# A nanobody against an unannotated freshwater-metagenome protein

The target is an unannotated protein from a freshwater metagenome, and the sequence shown may be only one domain of it.

Target: MATVRLRRGAQEDVAKADGSQLSAIANGLKKLQVSPDLRGEALGDNLAGYRKLVLGCRKLRIVYKYDPLEDLVIVIAIGRRRDEEVYKLALSRISDDSADSLGDI

Starting nanobody, numbered sequentially along the chain: DVQLQASGGGSVQAGGSLRLSCVASQNLSSDTIMGWYRQVPGSQRERVALIFNIFSFYAGSVEGRFTISRDNAKNSIYLQMNNLKPEDSAVYYCRAEGKNAYWGQGTQVTVSS

In silico complex, binder last:
Amino acid sequence: MATVRLRRGAQEDVAKADGSQLSAIANGLKKLQVSPDLRGEALGDNLAGYRKLVLGCRKLRIVYKYDPLEDLVIVIAIGRRRDEEVYKLALSRISDDSADSLGDI
Amino acid sequence: DVQLQASGGGSVQAGGSLRLSCVASQNLSSDTIMGWYRQVPGSQRERVALIFNIFSFYAGSVEGRFTISRDNAKNSIYLQMNNLKPEDSAVYYCRAEGKNAYWGQGTQVTVSS
């Protein structure tokens, strides 16, 4: 099974979630442990190399990256699709977190 | 109905450790979302930690100091609290997510300078 890790921003997204959102997020994260490259849909443009998983509530998405060499899923954002919110959030975190990822312990 | 019983609170000096326990009256699946919350009088309860499946999540203020764990054989979750600070003083509650939220009775944690 793949290892699933959440970056700090995604952990904060879980912290903000209400009870029904938590249930959908929990199920989504569990699904990403199995065949994460076959789950969800690939993203393009500024998020090329990332994927999205639509959650059971259909209002939420998990934006993640899968490294098949490490069998590792990195979740960068969890949020609503409305007004492209989750994708804007993911974009901002990729540019900010690039230095942190390189130096993160 | 699920009943939750929290215990392990007490008084400790800053820098000390405590371990909270929460026992459920029924077997709960490892997929059940459980967690610890805390409340200071006059404030709303804040989420401190969550556990479900293999995943654990923490409030930023306690990350690196607190560890949530589950023992399915004992229908229990725990909160190991290390390097306690006066601002960690609160009543701590455990919660299980279900059709309705199930709350335990609070256990007081008091950290003195």

Every structure here is modelled and every effect rests on an interface score from a structure prediction model; nothing was measured.

## CDR2 and its neighbour at position 33

Should the binder carry I33V + F52Y + F57L, its predicted affinity for the target would fall sharply, so the starting nanobody remained the working design. There, I33 in CDR1 lay against the target's helix residues L22 and A26, while CDR2 placed F52 on A26 and L29 and F57 on L6 and V14. With the replacements, the model settled on no reliable placement. Tyrosine's polar hydroxyl may have suited the greasy A26 and L29 poorly, but three changes came together.

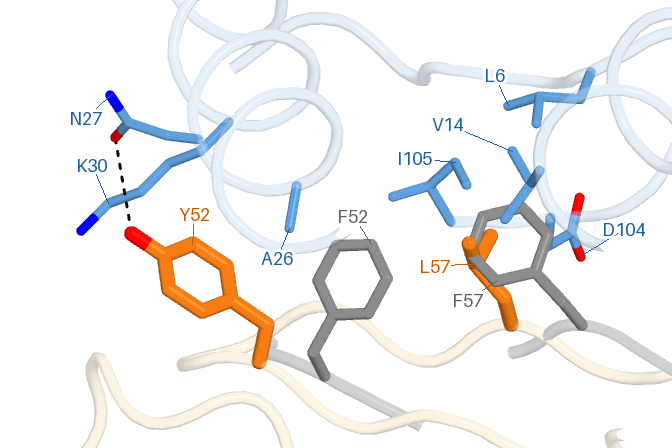
Close-up of F52Y and F57L, old side chains gray, new ones orange and the target's residues blue, including L6, V14 and A26. Here and below, any dashes link polar atoms that lie close in one sampled model; a bond that most other predictions lack is treated as absent in the text.

Entry note: the N53Q + F55Y variant of this binder was predicted to bind the target less tightly than the working design, which was kept. Binder residue F55 had rested on the target's V4, L29 and Q33; Y55 moved to R5, L6 and Q11 and hydrogen-bonded to the backbone of L6. N53 had only grazed K30 and Q33, and Q53 did no more with V4 and R5. The whole pose shifted, and D31 exchanged its salt bridge with K30 for a hydrogen bond to Q33. Losing that pairing of opposite charges may have cost more than the new contacts returned.

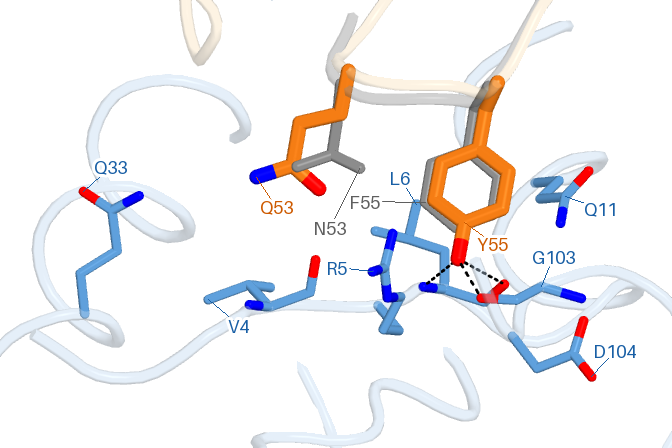
Close-up of N53Q and F55Y, with the old binder laid onto the new pose, near the target's R5, L6 and Q11.

Now, when it came to N53D + F55Y + S56T, predicted binding to the target got worse, and the working design stood. D53 brushed the target's K30 and Q33 just as N53 had. Y55 kept V4 and L29, gained L6 and gave up Q33. Position 56 had no steady contact with the target before or after. These small differences do not clearly explain the decline.

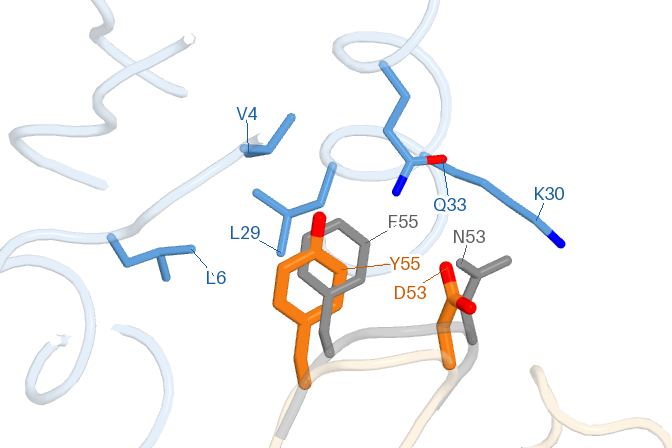
Close-up of N53D and F55Y beside the target's V4, L6, L29, K30 and Q33.

Should F52Y + I54F + F55L be adopted, the target would be held far more weakly, by prediction, so nothing was carried forward. In the working design, F52 covered the target's A26 and L29, I54 touched Q33, and F55 reached V4, L29 and Q33. No trustworthy pose emerged for the variant. Leucine at 55 brought neither an aromatic ring nor a polar group, which may have contributed, though the trio cannot be separated.

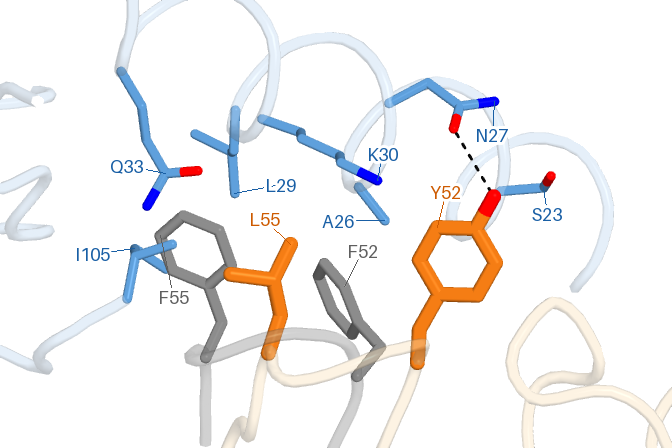
Close-up of F52Y and F55L near the target's A26, L29, K30 and Q33.

## CDR1, residues 29 to 33

Should the binder carry S29T + T32D, its predicted affinity for the target would rise, and this pair entered the working design. Neither position touched the target steadily, before or after. The one listed gain was elsewhere: F57 in CDR2 now also lay against the target's Q11. D32 added a negative charge to CDR1, but the contacts do not show why the pair helped, or which member mattered.

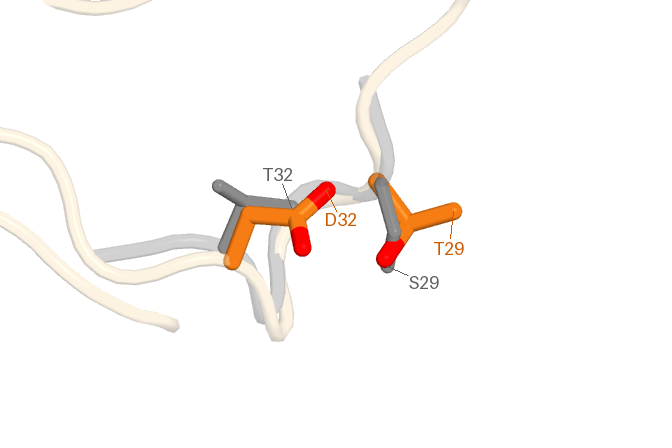
Close-up of S29T and T32D, with no target residue close enough to be drawn.

Entry note: the I33W + N53L + S56T variant of this binder was predicted to bind the target far less tightly than the working design, which did not change. I33 now sat on the target's L22, S23 and A26, N53 only skimmed K30 and Q33, and S56 made no steady contact. The variant gave no dependable pose. Tryptophan is much larger than isoleucine and may not have fitted among unchanged neighbours.

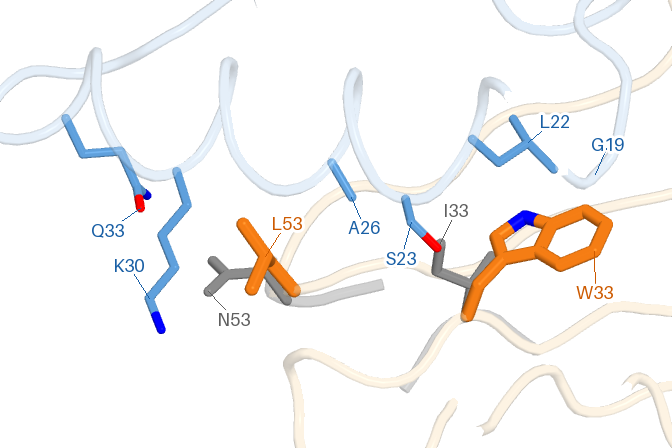
Close-up of I33W and N53L, laid onto the earlier design's pose, near the target's L22, S23, A26, K30 and Q33.

## Where CDR1, CDR2 and CDR3 share the surface

Now, when it came to I33T + F55I + F57Y, predicted binding to the target got much worse, and the working design was retained. Before the change, I33 faced the target's L22, S23 and A26, F55 covered V4, L6 and L29, and F57 met L6, Q11 and V14. Afterwards the model could not place the binder with confidence. Polar threonine was probably a weaker partner than isoleucine for L22 and A26, though its share of the loss is unknown.

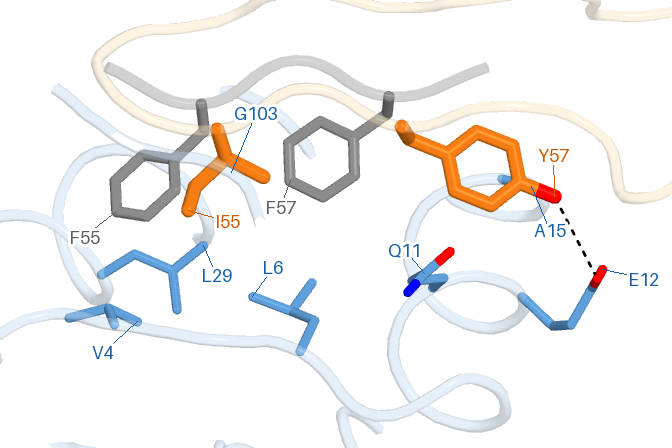
Close-up of F55I and F57Y near the target's V4, L6, Q11 and L29.

Should F52M + I54T + F55V be adopted, the target would be held far more weakly, by prediction; the working design stayed in place. F52 had lain on the target's A26 and L29, and F55 on V4, L6 and L29, with I54 just reaching Q33. None of these contacts could be confirmed for the variant, whose pose was unreliable. Methionine and valine are nonpolar, so greasiness was not lost; the missing aromatic rings may have mattered more.

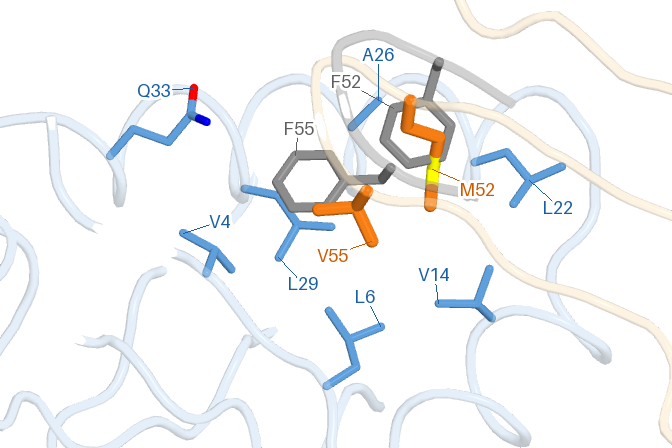
Close-up of F52M and F55V near the target's V4, L6, A26 and L29.

Should the binder carry S30T + I54G + F55Y, its predicted affinity for the target would fall sharply, and the working design was left alone. S30 had no steady contact to lose, I54 had a faint one with the target's Q33, and F55 covered V4, L6 and L29. The variant produced no credible pose. Glycine has no side chain with which to replace isoleucine, a possible factor, but the three effects remain entangled.

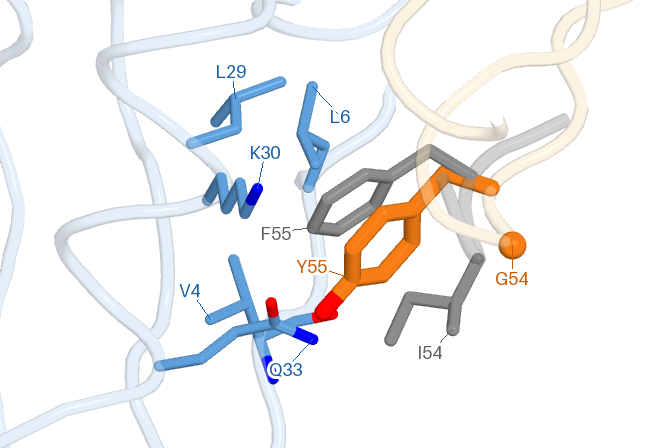
Close-up of I54G and F55Y, laid onto the earlier design's pose, near the target's V4, L6, L29 and Q33.

Entry note: the I33W + F55Y variant of this binder was predicted to bind the target far less tightly than the working design, which remained in force. The replaced residues had covered two patches of the target: I33 on L22, S23 and A26, and F55 on V4, L6 and L29. No confident arrangement replaced them. Both new side chains are larger, so crowding is a reasonable suspicion, but the contacts cannot test it.

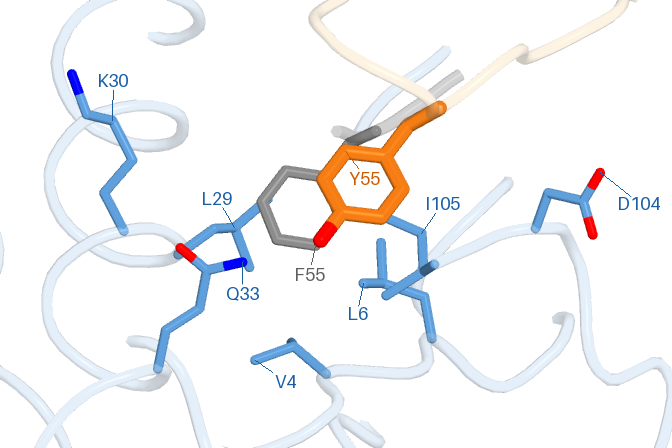
Close-up of F55Y near the target's V4, L6, L29 and I105.

Now, when it came to F52Q + F57M + E97K, predicted binding to the target got much worse, and none of the three was carried forward. F52 had rested on the target's A26 and L29, F57 on L6, Q11 and V14, and E97, in CDR3, on L22. The model offered no firm pose for the variant. Polar glutamine was likely a poor substitute for phenylalanine against A26 and L29, while E97K also reversed a charge.

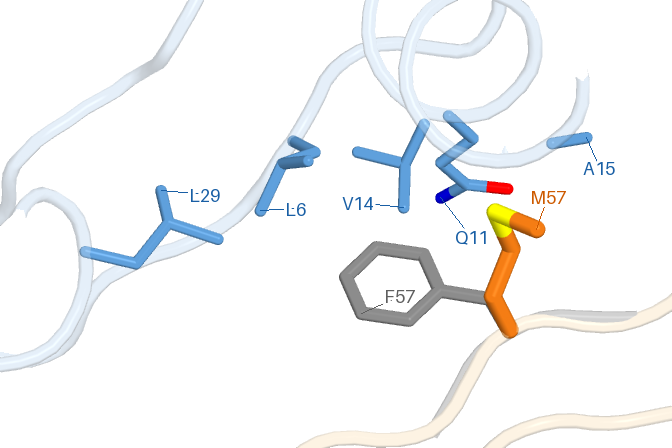
Close-up of F57M, laid onto the earlier design's pose, near the target's L6, Q11, V14 and A15.

Should I33P + F52S + N53Q be adopted, the target would be held far more weakly, by prediction, so the working design persisted. Here the model did give a pose, though a shifted one. P33 kept the target's L22, S23 and A26, but S52 merely grazed A26 and lost L29, and Q53 kept only a light touch on K30. F55 traded V4 for V14, I54 gained L29 and R47 gained L22. Serine is probably too small to fill phenylalanine's place.

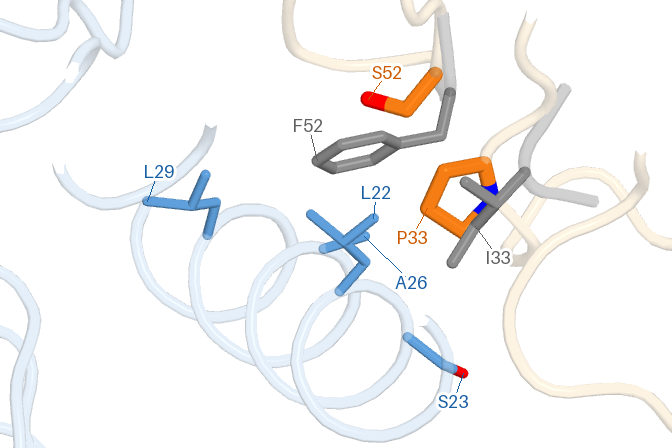
Close-up of I33P and F52S near the target's L22, S23, A26 and L29.

## Positions 33, 56 and 57

Should the binder carry I33W + S56T + F57V, its predicted affinity for the target would rise, and all three replacements joined the working design. W33 lay against the target's V14 and L22 and hydrogen-bonded to the backbone of L22. V57 kept Q11 and V14, dropped L6 and gained A15; T56 still touched nothing steadily. Elsewhere, D32 gained contact and a hydrogen bond with S23, and F52 reached K30. Smaller valine may have left room for the large tryptophan, though no design tested either alone.

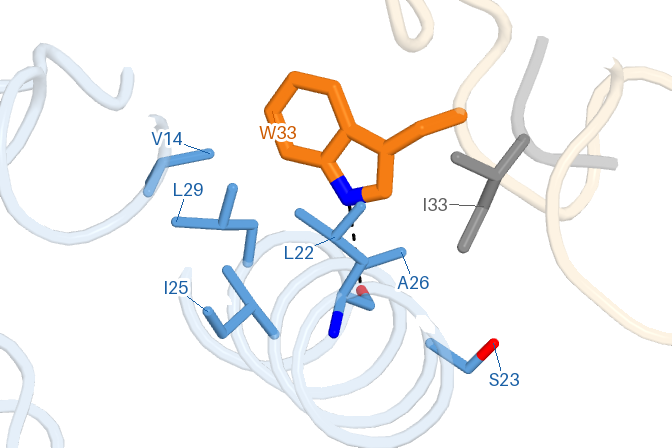
Close-up of I33W near the target's V14, L22, S23, A26 and L29.

## The tip of CDR2, residues 53 to 55

Entry note: the N53L + I54Q + F55Y variant of this binder was predicted to bind the target more tightly than the working design, and so replaced it. Y55 kept F55's contacts with the target's V4, L6 and L29, added I105 and hydrogen-bonded to the backbone of V4. L53 and Q54 made only light contacts, with K30 and Q33 and with V4 and I105 respectively. Tyrosine's mix of aromatic ring and polar hydroxyl plausibly suited this spot, but its partners may have contributed.

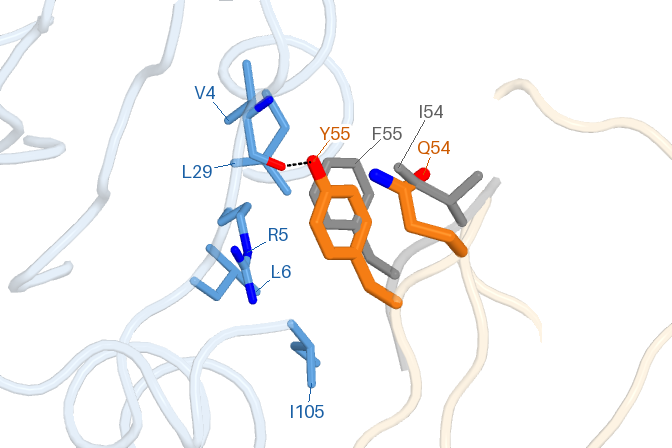
Close-up of I54Q and F55Y near the target's V4, R5, L6, L29 and I105.

Now, when it came to Q54G + Y55F, predicted binding to the target got much worse, and the working design kept Q54 and Y55. F55 still covered the target's V4, L6 and L29, but the hydrogen bond to V4's backbone and the contact with I105 were gone. G54 lost its faint touches as well. Phenylalanine lacks the hydroxyl needed for that hydrogen bond, a likely part of the loss.

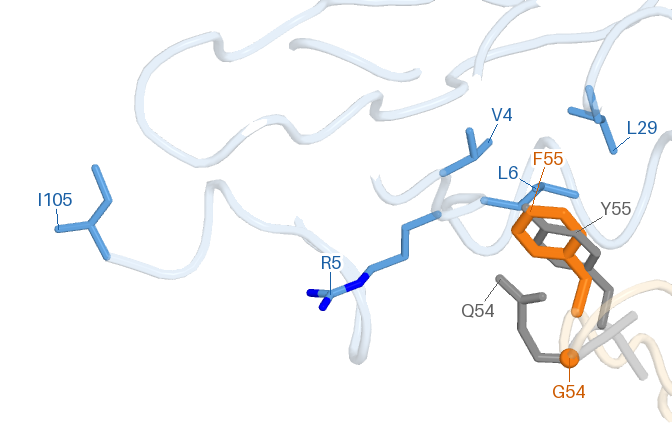
Close-up of Q54G and Y55F near the target's V4, L6, L29 and I105.

Should L53Q + Y55E be adopted, the target would be held about equally tightly, by prediction; the working design was not replaced. E55 gave up the target's V4, L29 and I105, but formed a salt bridge with R5, hydrogen-bonded to the backbone of L6 and lay against both. Q53 gained a hydrogen bond to Q33, and D31's backbone made one to K30. New polar and charged contacts may have offset the lost aromatic ones.

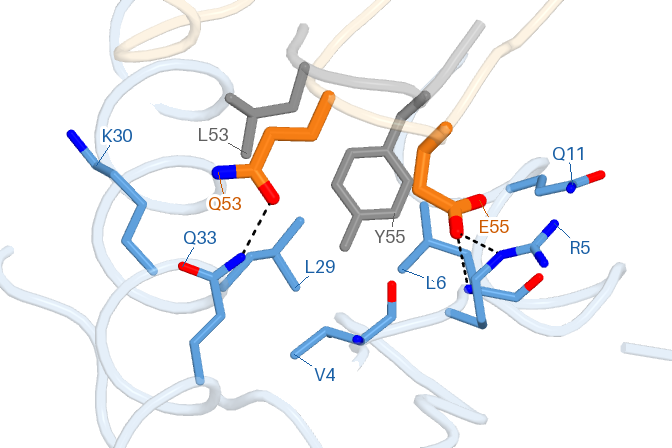
Close-up of L53Q and Y55E near the target's V4, R5, L6, L29 and Q33.

## The finished interface

The best design overall was the one carrying S29T + T32D + I33W + N53L + I54Q + F55Y + S56T + F57V, predicted to bind far better than the starting nanobody.

Final nanobody: DVQLQASGGGSVQAGGSLRLSCVASQNLTSDDWMGWYRQVPGSQRERVALIFLQYTVYAGSVEGRFTISRDNAKNSIYLQMNNLKPEDSAVYYCRAEGKNAYWGQGTQVTVSS

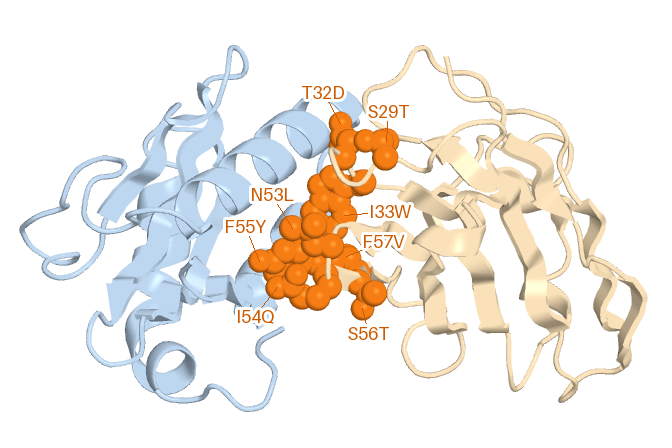
The whole final complex, target pale blue and binder pale orange, with the side chains that differ from the start as orange spheres.

## What this target wants from a binder

The predictions favor a mostly nonpolar, partly aromatic surface with polar contacts around it. Binder position 52 should stay phenylalanine, facing the target's A26, L29 and K30: every design that replaced it, with tyrosine, methionine, glutamine or serine, fared far worse, though always alongside other changes.

Position 33 can take tryptophan against V14 and L22, but it succeeded only in the design that also made 57 valine. These two are best chosen together. Position 55 favors tyrosine in the final setting, where it meets V4, L6, L29 and I105, yet tyrosine accompanied losses in earlier settings. Glutamate, paired with R5, looked comparable when 53 was glutamine; leucine, isoleucine and valine appeared only in much weaker designs.

Around these, negative charge has clear partners: D31 with K30, and E63 with R8. D32 can hydrogen-bond to S23. R47 hydrogen-bonds to the backbone of A15 and A17, while L50 and E97 rest on L22. It seems wise to avoid glycine at 54, present in two much weaker designs, and to treat 53 and 56 as supporting positions whose separate effects remain unknown.